A Nanobody Against a Bacterial Response Regulator

The starting design is a nanobody that sits against a helix of a bacterial response regulator transcription factor, with its CDR3 loop reaching a nearby strand. The structures, and every effect on binding described here, come from computer prediction and not from experiment.

Target: MTDSKTILIIEDEKVILHTLKDFLEVEGYDVLIAGNGLVALELLNNTPMPDLLLLDMKMPKMNGWEFARAYSENFKERAPIIVATAAVDAEQRARDVNAIDWVEKPFNLDILLEKIKKYTFQ

Starting nanobody: QVQLQESGGGLVQPGGSLRLSCAASGSGFSDYLMGWYRQDPGKGRELVALISDDGKTNYAGSVKGRFTISRDNAKNTVYLEMSSLKPEDTAVYYCNARDADYPRGGDGFWGQGTQVTVSS

Co-folded model of the target and the binder:
Amino acid sequence: MTDSKTILIIEDEKVILHTLKDFLEVEGYDVLIAGNGLVALELLNNTPMPDLLLLDMKMPKMNGWEFARAYSENFKERAPIIVATAAVDAEQRARDVNAIDWVEKPFNLDILLEKIKKYTFQ
Amino acid sequence: QVQLQESGGGLVQPGGSLRLSCAASGSGFSDYLMGWYRQDPGKGRELVALISDDGKTNYAGSVKGRFTISRDNAKNTVYLEMSSLKPEDTAVYYCNARDADYPRGGDGFWGQGTQVTVSS
């Protein structure tokens, strides 16, 4: 019936968030957006679990570490996480939250898409 | 709840400049994420530039440094200043308004488009 995959993007910068949303929708994904970790948790409580989370680590109200902690505490079945962050500490930030991968900002959209396809089995 | 009308398109020589305007009617303009998109016949719409309610901007790589998006919330208008125009900038340009925070929202409200043609 539908075999499109759903990506949740968690990012506080509105113009980045919507650039990514537009890009991924063109590539055939369903996209949910959240401007911070608290909105993301509320959304996850009210929707089917997405297939993948793209998580920015630096956000107001609830940063990526705080989100990842609450996520692990509140959901038994959890989508994998790709961390989006600055290059100098991206690998460590991914390890801190048990993410399956990371991507550097500013984004190379081709690299981002390849990683998303890898982890959504496209 | 918002209607958008683009203007300022036309025919221009390579290297030239144009200023597009998008007038919004309805309520809530100052709270919307505003954008410019463009479309060649037979292709999907391509993001050109975005401007948030607090004035932060983002640009497609192909236009960065040549185009400037701005907004005037008092006039409910968003602008696209286009310079150093190239034949590949030829397209119908669309204005878009969306609620940046709506998690499941569609792609918002669109104008009717204005044609920009860059040709000698």

Residues are numbered sequentially along each chain, without an antibody numbering scheme. The nanobody's Leu33, Leu47 and Leu50 cover the target's Val15, His18 and Thr19, while its Tyr37 and Arg98 meet the target's Asp22. In CDR2, Asp53 and Lys56 form salt bridges with the target's Lys14 and Glu13. Each mutation below changes a nanobody residue in the reference, meaning the best design so far.

1. What does Arg98His do? This CDR3 arginine packs against and hydrogen-bonds to the target's His18 and forms a salt bridge with Asp22, though it lies near the like-charged Lys21. The mutation is predicted to be very harmful. The mutant has no reliable pose, plausibly because histidine is too short and too weakly charged to replace the bridge.

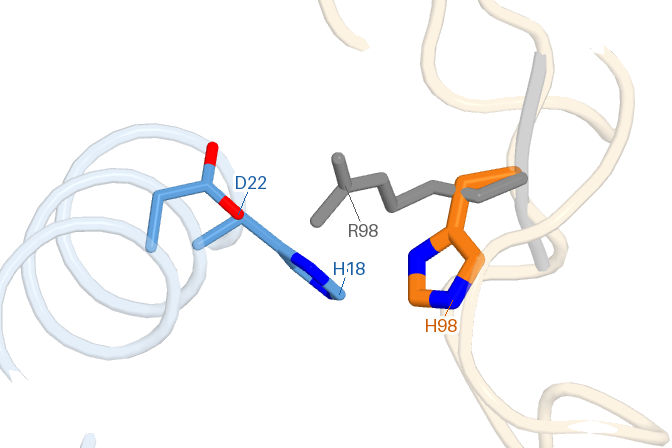
Arg98His near the target's His18 and Asp22, overlaid on the earlier pose, with the old side chain gray, the new one orange and target residues blue. These views use one predicted model apiece and draw its polar contacts as dashes; the text goes by what most predictions agree on, which may be fewer bonds.

2. How does Asp107Gly fare, at a CDR3 position with no steady target contact? It is predicted to be helpful, and the mutant becomes the reference. Glycine makes no steady contact either, so the interface offers no direct explanation. Removing the charge or freeing the backbone may help the loop settle.

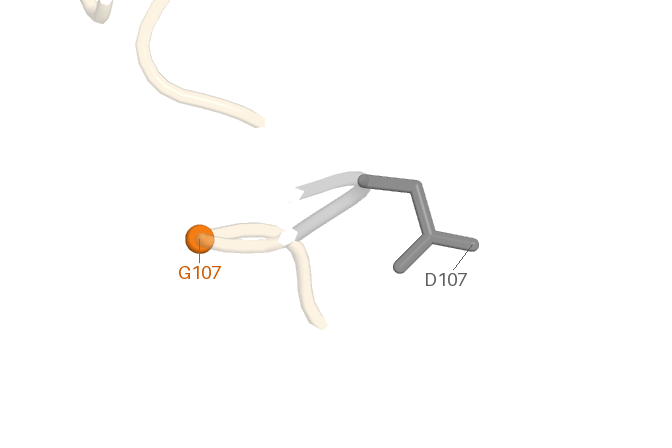
Asp107Gly, with no target residue near enough to draw.

3. What about Tyr102Asp, where a CDR3 ring only grazes the target's Ile33? This mutation is predicted to be helpful and joins Asp107Gly in the reference. Aspartate grazes Ile33 too, so no new contact accounts for the gain. Perhaps this position suits a flexible or polar side chain better than a largely unburied ring.

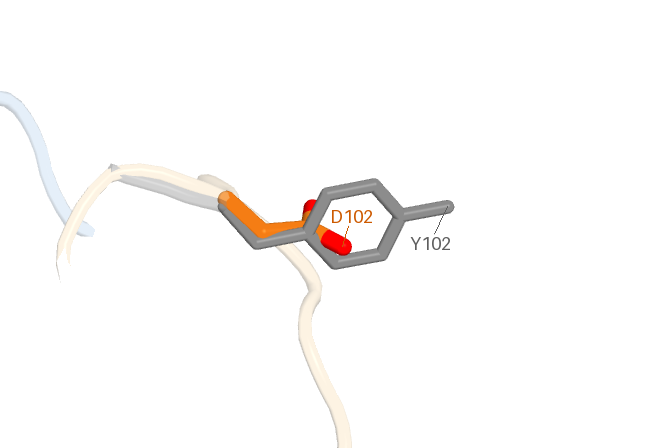
Tyr102Asp, with no target residue within drawing range.

4. Ala100 in CDR3 packs against the target's Lys14 and makes a backbone hydrogen bond to His18, so what follows from Ala100Glu? The change is predicted to be harmful. Both contacts survive, the nanobody's Leu33 gains packing on Lys14 and Val15, and its Lys56 packs against Glu13, but Asp53 loses its salt bridge to Lys14. An extra acid may unsettle the charge pairing around that lysine.

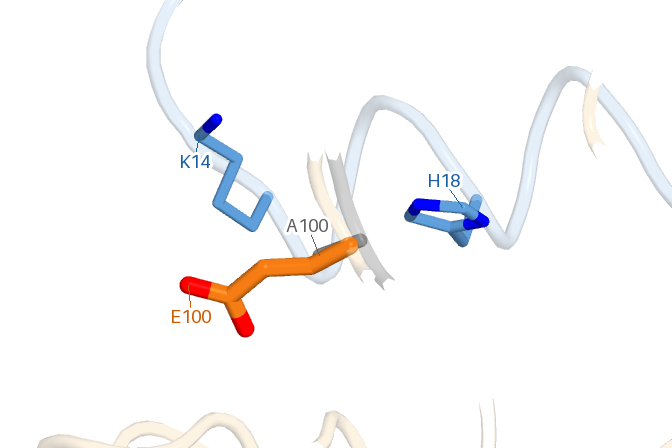
Ala100Glu beside the target's Lys14 and His18.

5. In the reference, Arg104 of CDR3 packs against Leu32 on the target's strand. How does Arg104Asp compare? It is predicted to be harmful. Aspartate only skims the target's Lys21, Val31 and Leu32. Arginine's long hydrocarbon stem can lie along a leucine, and a short acid probably cannot supply that surface.

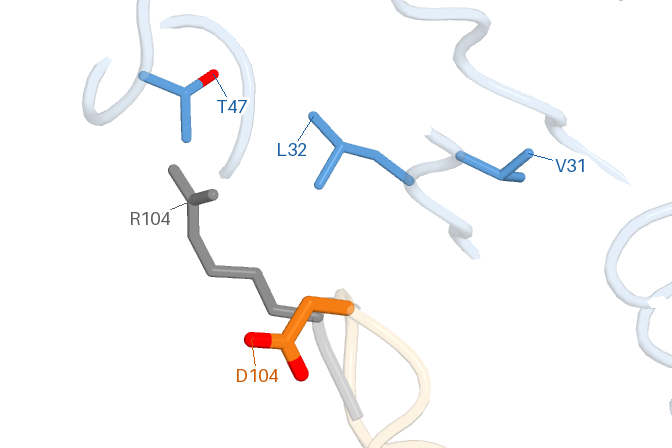
Arg104Asp with the target's Val31, Leu32 and Thr47.

6. Does Lys56His matter, given that this CDR2 lysine now only brushes the target's Glu13 and Val15? The mutation is predicted to be harmful. Histidine keeps the faint touch on Val15 but no longer reaches Glu13. A long, positive side chain may be useful near that glutamate even without a steady salt bridge.

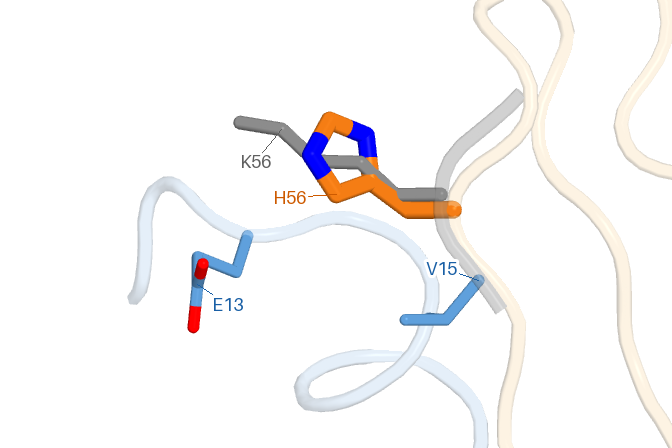
Lys56His near the target's Glu13 and Val15.

7. What happens with Gly105Phe, at a CDR3 glycine that hardly meets the target's Lys21? The effect is predicted to be severely harmful. The ring makes only glancing contact with the target's Lys21, Glu25 and Val31, while the nanobody's Lys56 gains packing on Glu13. The loop may need glycine's backbone freedom, and a partly charged patch offers a phenyl ring little in return.

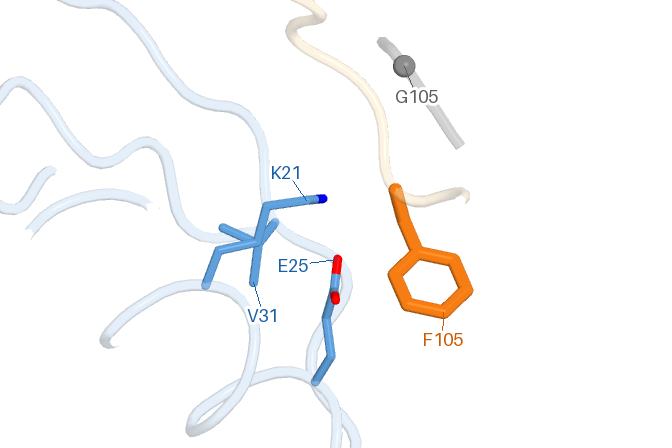
Gly105Phe with the target's Lys21, Glu25 and Val31.

8. Leu50 in CDR2 rests against the target's Val15 and His18. What comes of Leu50Asp? It is predicted to be very harmful, and no dependable pose emerges. The likely reason is that the mutation removes nonpolar packing and puts a charge against a valine, where nothing repays the cost of stripping away its water.

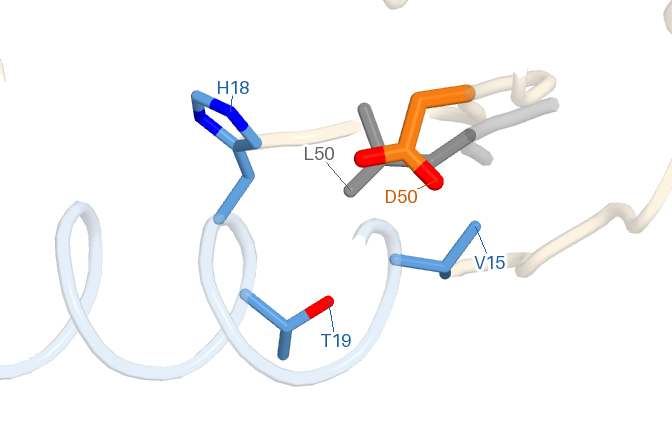
Leu50Asp beside the target's Val15, His18 and Thr19.

9. How does Arg98Thr play out, at the arginine that holds the target's His18 and Asp22? It is predicted to be harmful. Threonine scarcely reaches His18, the salt bridge is gone, and the framework's Tyr37 loses both its hydrogen bond and its packing with Asp22. New packing by the nanobody's Leu47 on Asp22 and Lys56 on Glu13 does not compensate. Arginine appears to support its neighbor's contacts as well as its own.

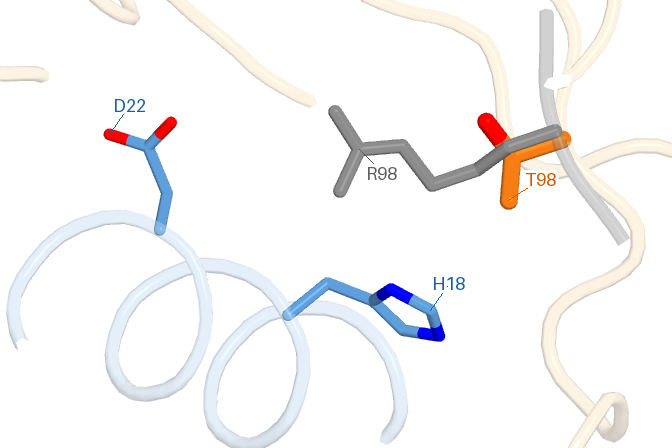
Arg98Thr facing the target's His18 and Asp22.

10. And Thr57Gly, where the CDR2 threonine lightly touches the target's Val15? This mutation is predicted to be harmful. Glycine retains the same slight contact, so the contacts leave the result unexplained. Threonine's branched side chain favors an extended backbone and may help keep CDR2 in shape.

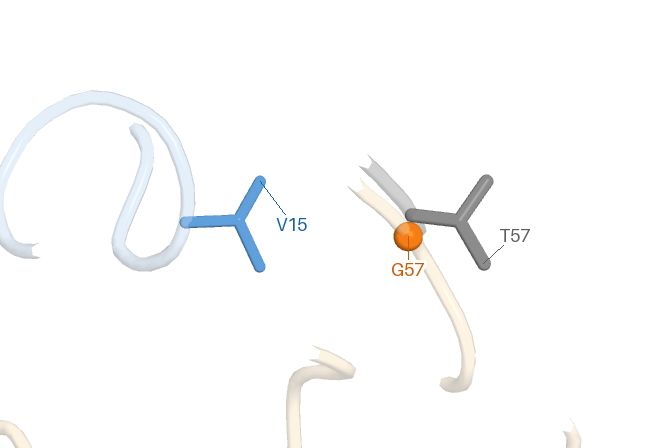
Thr57Gly next to the target's Val15.

11. What is the effect of Asp53Trp, at the CDR2 aspartate paired with the target's Lys14? The swap is predicted to be harmful. Tryptophan finds no lasting contact, and the nanobody's Asp101 takes over the salt bridge to Lys14. That substitute seems not to make up for trading a well-placed acid for an idle, bulky ring.

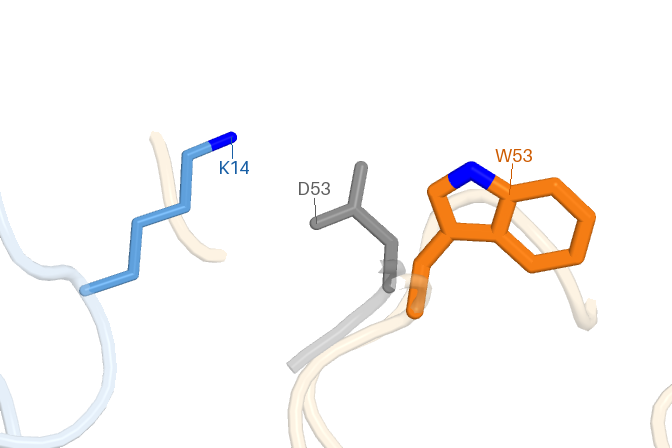
Asp53Trp near the target's Lys14.

12. Leu33 in CDR1 packs against the target's His18. What does Leu33Tyr make of that contact? The mutation is predicted to be strongly harmful, leaving the nanobody without a trustworthy pose. Aromatic rings can pair well with histidine, but the space between this position and the helix is probably too tight for tyrosine.

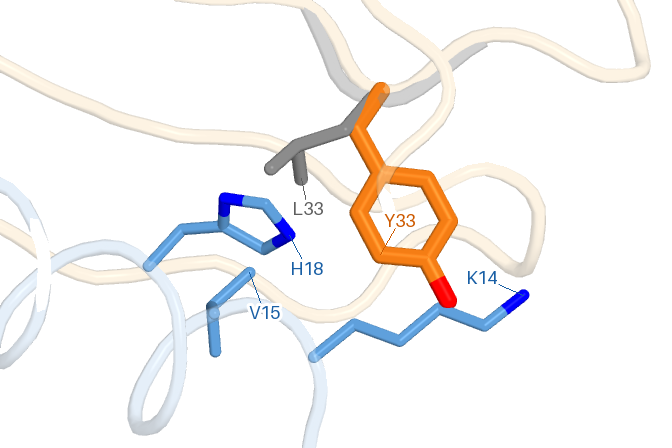
Leu33Tyr overlaid on the earlier pose, with the target's Lys14, Val15 and His18.

13. Ser52 in CDR2 just brushes the target's Val15, so where does Ser52Ala lead? It is predicted to be harmless, with no clear gain, and the reference stays. Alanine lightly touches the target's Lys14 and Val15, and the nanobody's Lys56 packs against Glu13. The serine hydroxyl appears dispensable when the replacement is similarly small.

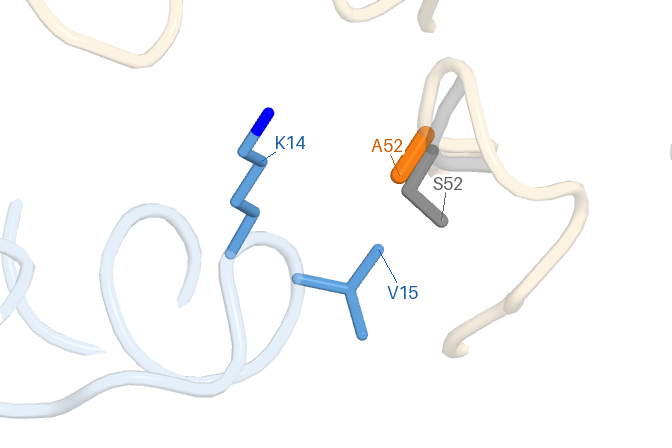
Ser52Ala beside the target's Lys14 and Val15.

14. What of Ser52Lys, at the same serine beside the target's Val15? This one is predicted to be very harmful. The mutant cannot be placed with confidence, so its contacts are unknown. Lysine may be too long for the gap, and it would also bring a positive charge near the target's Lys14.

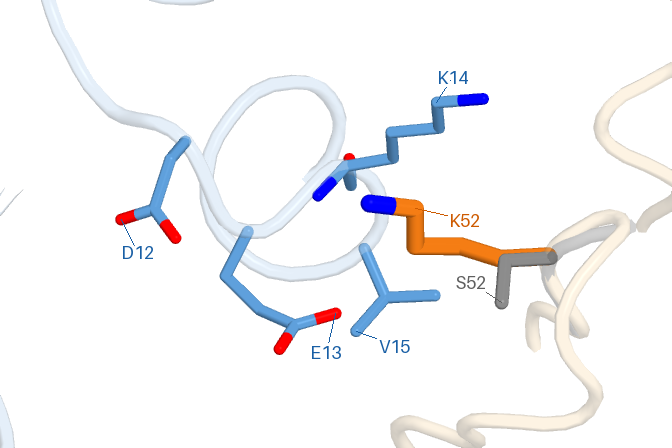
Ser52Lys overlaid on the earlier pose, with the target's Asp12, Glu13, Lys14 and Val15.

15. Does reversing a charge with Asp102Lys make a difference, where aspartate grazes the target's Ile33? The reversal is predicted to be harmless but no improvement, so aspartate is kept. Lysine grazes Ile33 in turn, and the nanobody's Lys56 gains packing on Glu13. Since either charge serves, the earlier gain here probably owes more to losing tyrosine than to adding an acid.

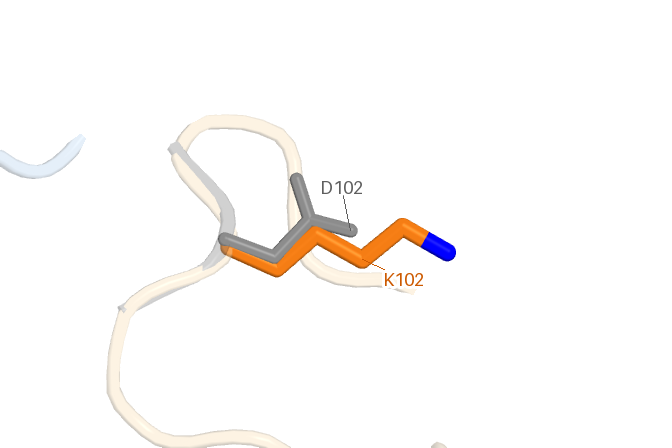
Asp102Lys, with no target residue close enough to show.

16. How does a charge reversal fare with Arg98Glu, at the partner of the target's His18 and Asp22? It is predicted to be severely harmful. Glutamate still packs against His18 and hydrogen-bonds to it, and the nanobody's Lys56 packs against Glu13, but the salt bridge and both Tyr37 contacts with Asp22 disappear. Holding His18 seems insufficient, and an acid probably repels Asp22. None of the three replacements offers arginine's combination of reach and positive charge.

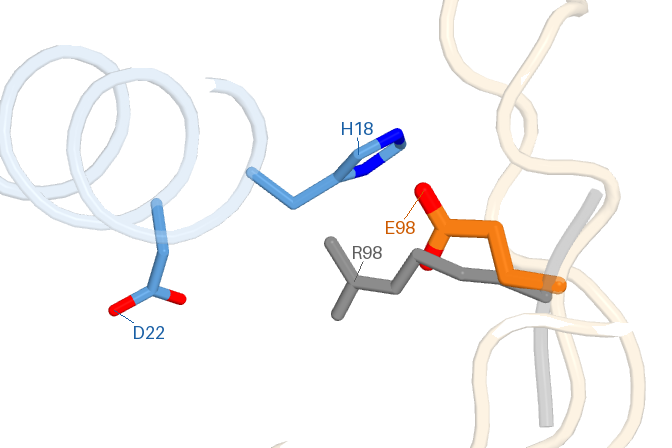
Arg98Glu facing the target's His18 and Asp22.

17. What does Ser52Tyr do to the serine's light touch on the target's Val15? The mutation is predicted to be very harmful, and again no credible pose is found. With alanine tolerated and both lysine and tyrosine costly, size is the simplest explanation. A residue that makes little contact may still have little room to grow.

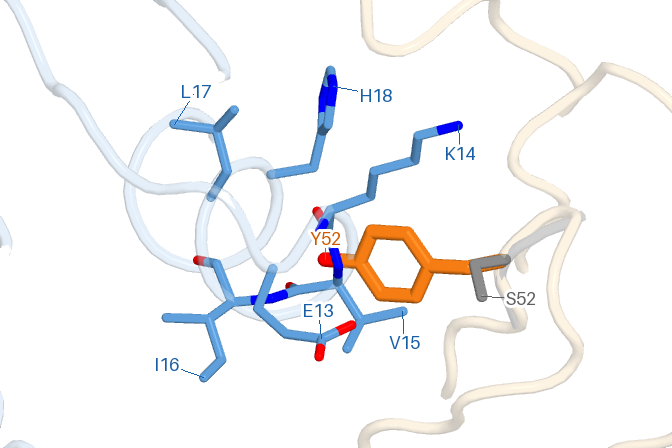
Ser52Tyr overlaid on the earlier pose, with the target's residues from Glu13 through His18.

18. How does Ala100Gln treat the alanine's packing on the target's Lys14 and backbone bond to His18? It is predicted to be harmless, with no advantage over the reference. Both contacts persist, the nanobody's Leu33 gains packing on Lys14 and Val15, and Asp101 replaces Asp53 as the salt-bridge partner of Lys14. Glutamine is about the size of glutamate, which suggests that the earlier penalty comes from charge, or from losing the bridge without a replacement.

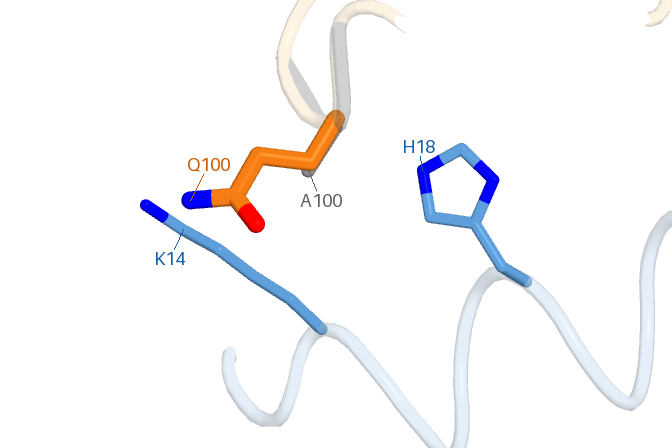
Ala100Gln beside the target's Lys14 and His18.

The best design overall carries Tyr102Asp/Asp107Gly. It is predicted to bind far better than the starting design, although its modelled interface is only moderately confident.

Final nanobody: QVQLQESGGGLVQPGGSLRLSCAASGSGFSDYLMGWYRQDPGKGRELVALISDDGKTNYAGSVKGRFTISRDNAKNTVYLEMSSLKPEDTAVYYCNARDADDPRGGGGFWGQGTQVTVSS

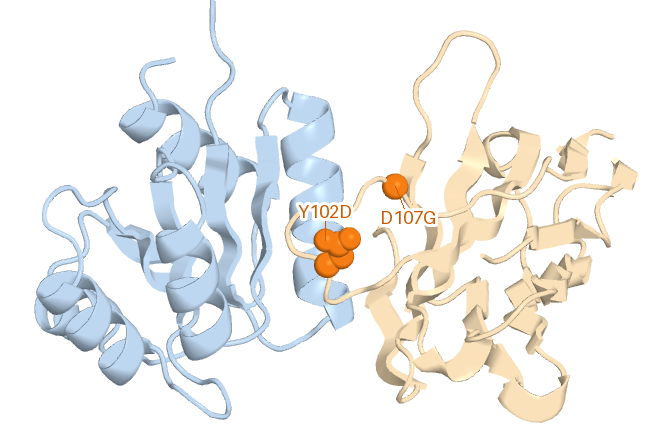
The final complex, with the target pale blue, the nanobody pale orange and the side chains that differ from the start as orange spheres.

What does this target want from a binder? The predictions favor a long, positive Arg98 spanning the target's His18 and Asp22, alongside Tyr37, and leucines at 33 and 50 against the His18 and Val15 surface. They favor an acid at 53 for the target's Lys14, lysine at 56 near Glu13, and arginine at 104 along Leu32. The nanobody's Leu47 and Asn58 on the target's Thr19, and Pro103 on Ile33 and Leu43, complete the modelled interface but are untested.

Elsewhere on the nanobody, the predictions favor a small residue at 52, threonine at 57, an uncharged residue at 100 and glycine at 105. They disfavor bulky rings at 33, 52, 53 and 105, and acids at 50, 98, 100 and 104. Both predicted gains lie in CDR3 positions that make little or no contact, where glycine is preferred to aspartate at 107 and either charge does about equally well in place of tyrosine at 102.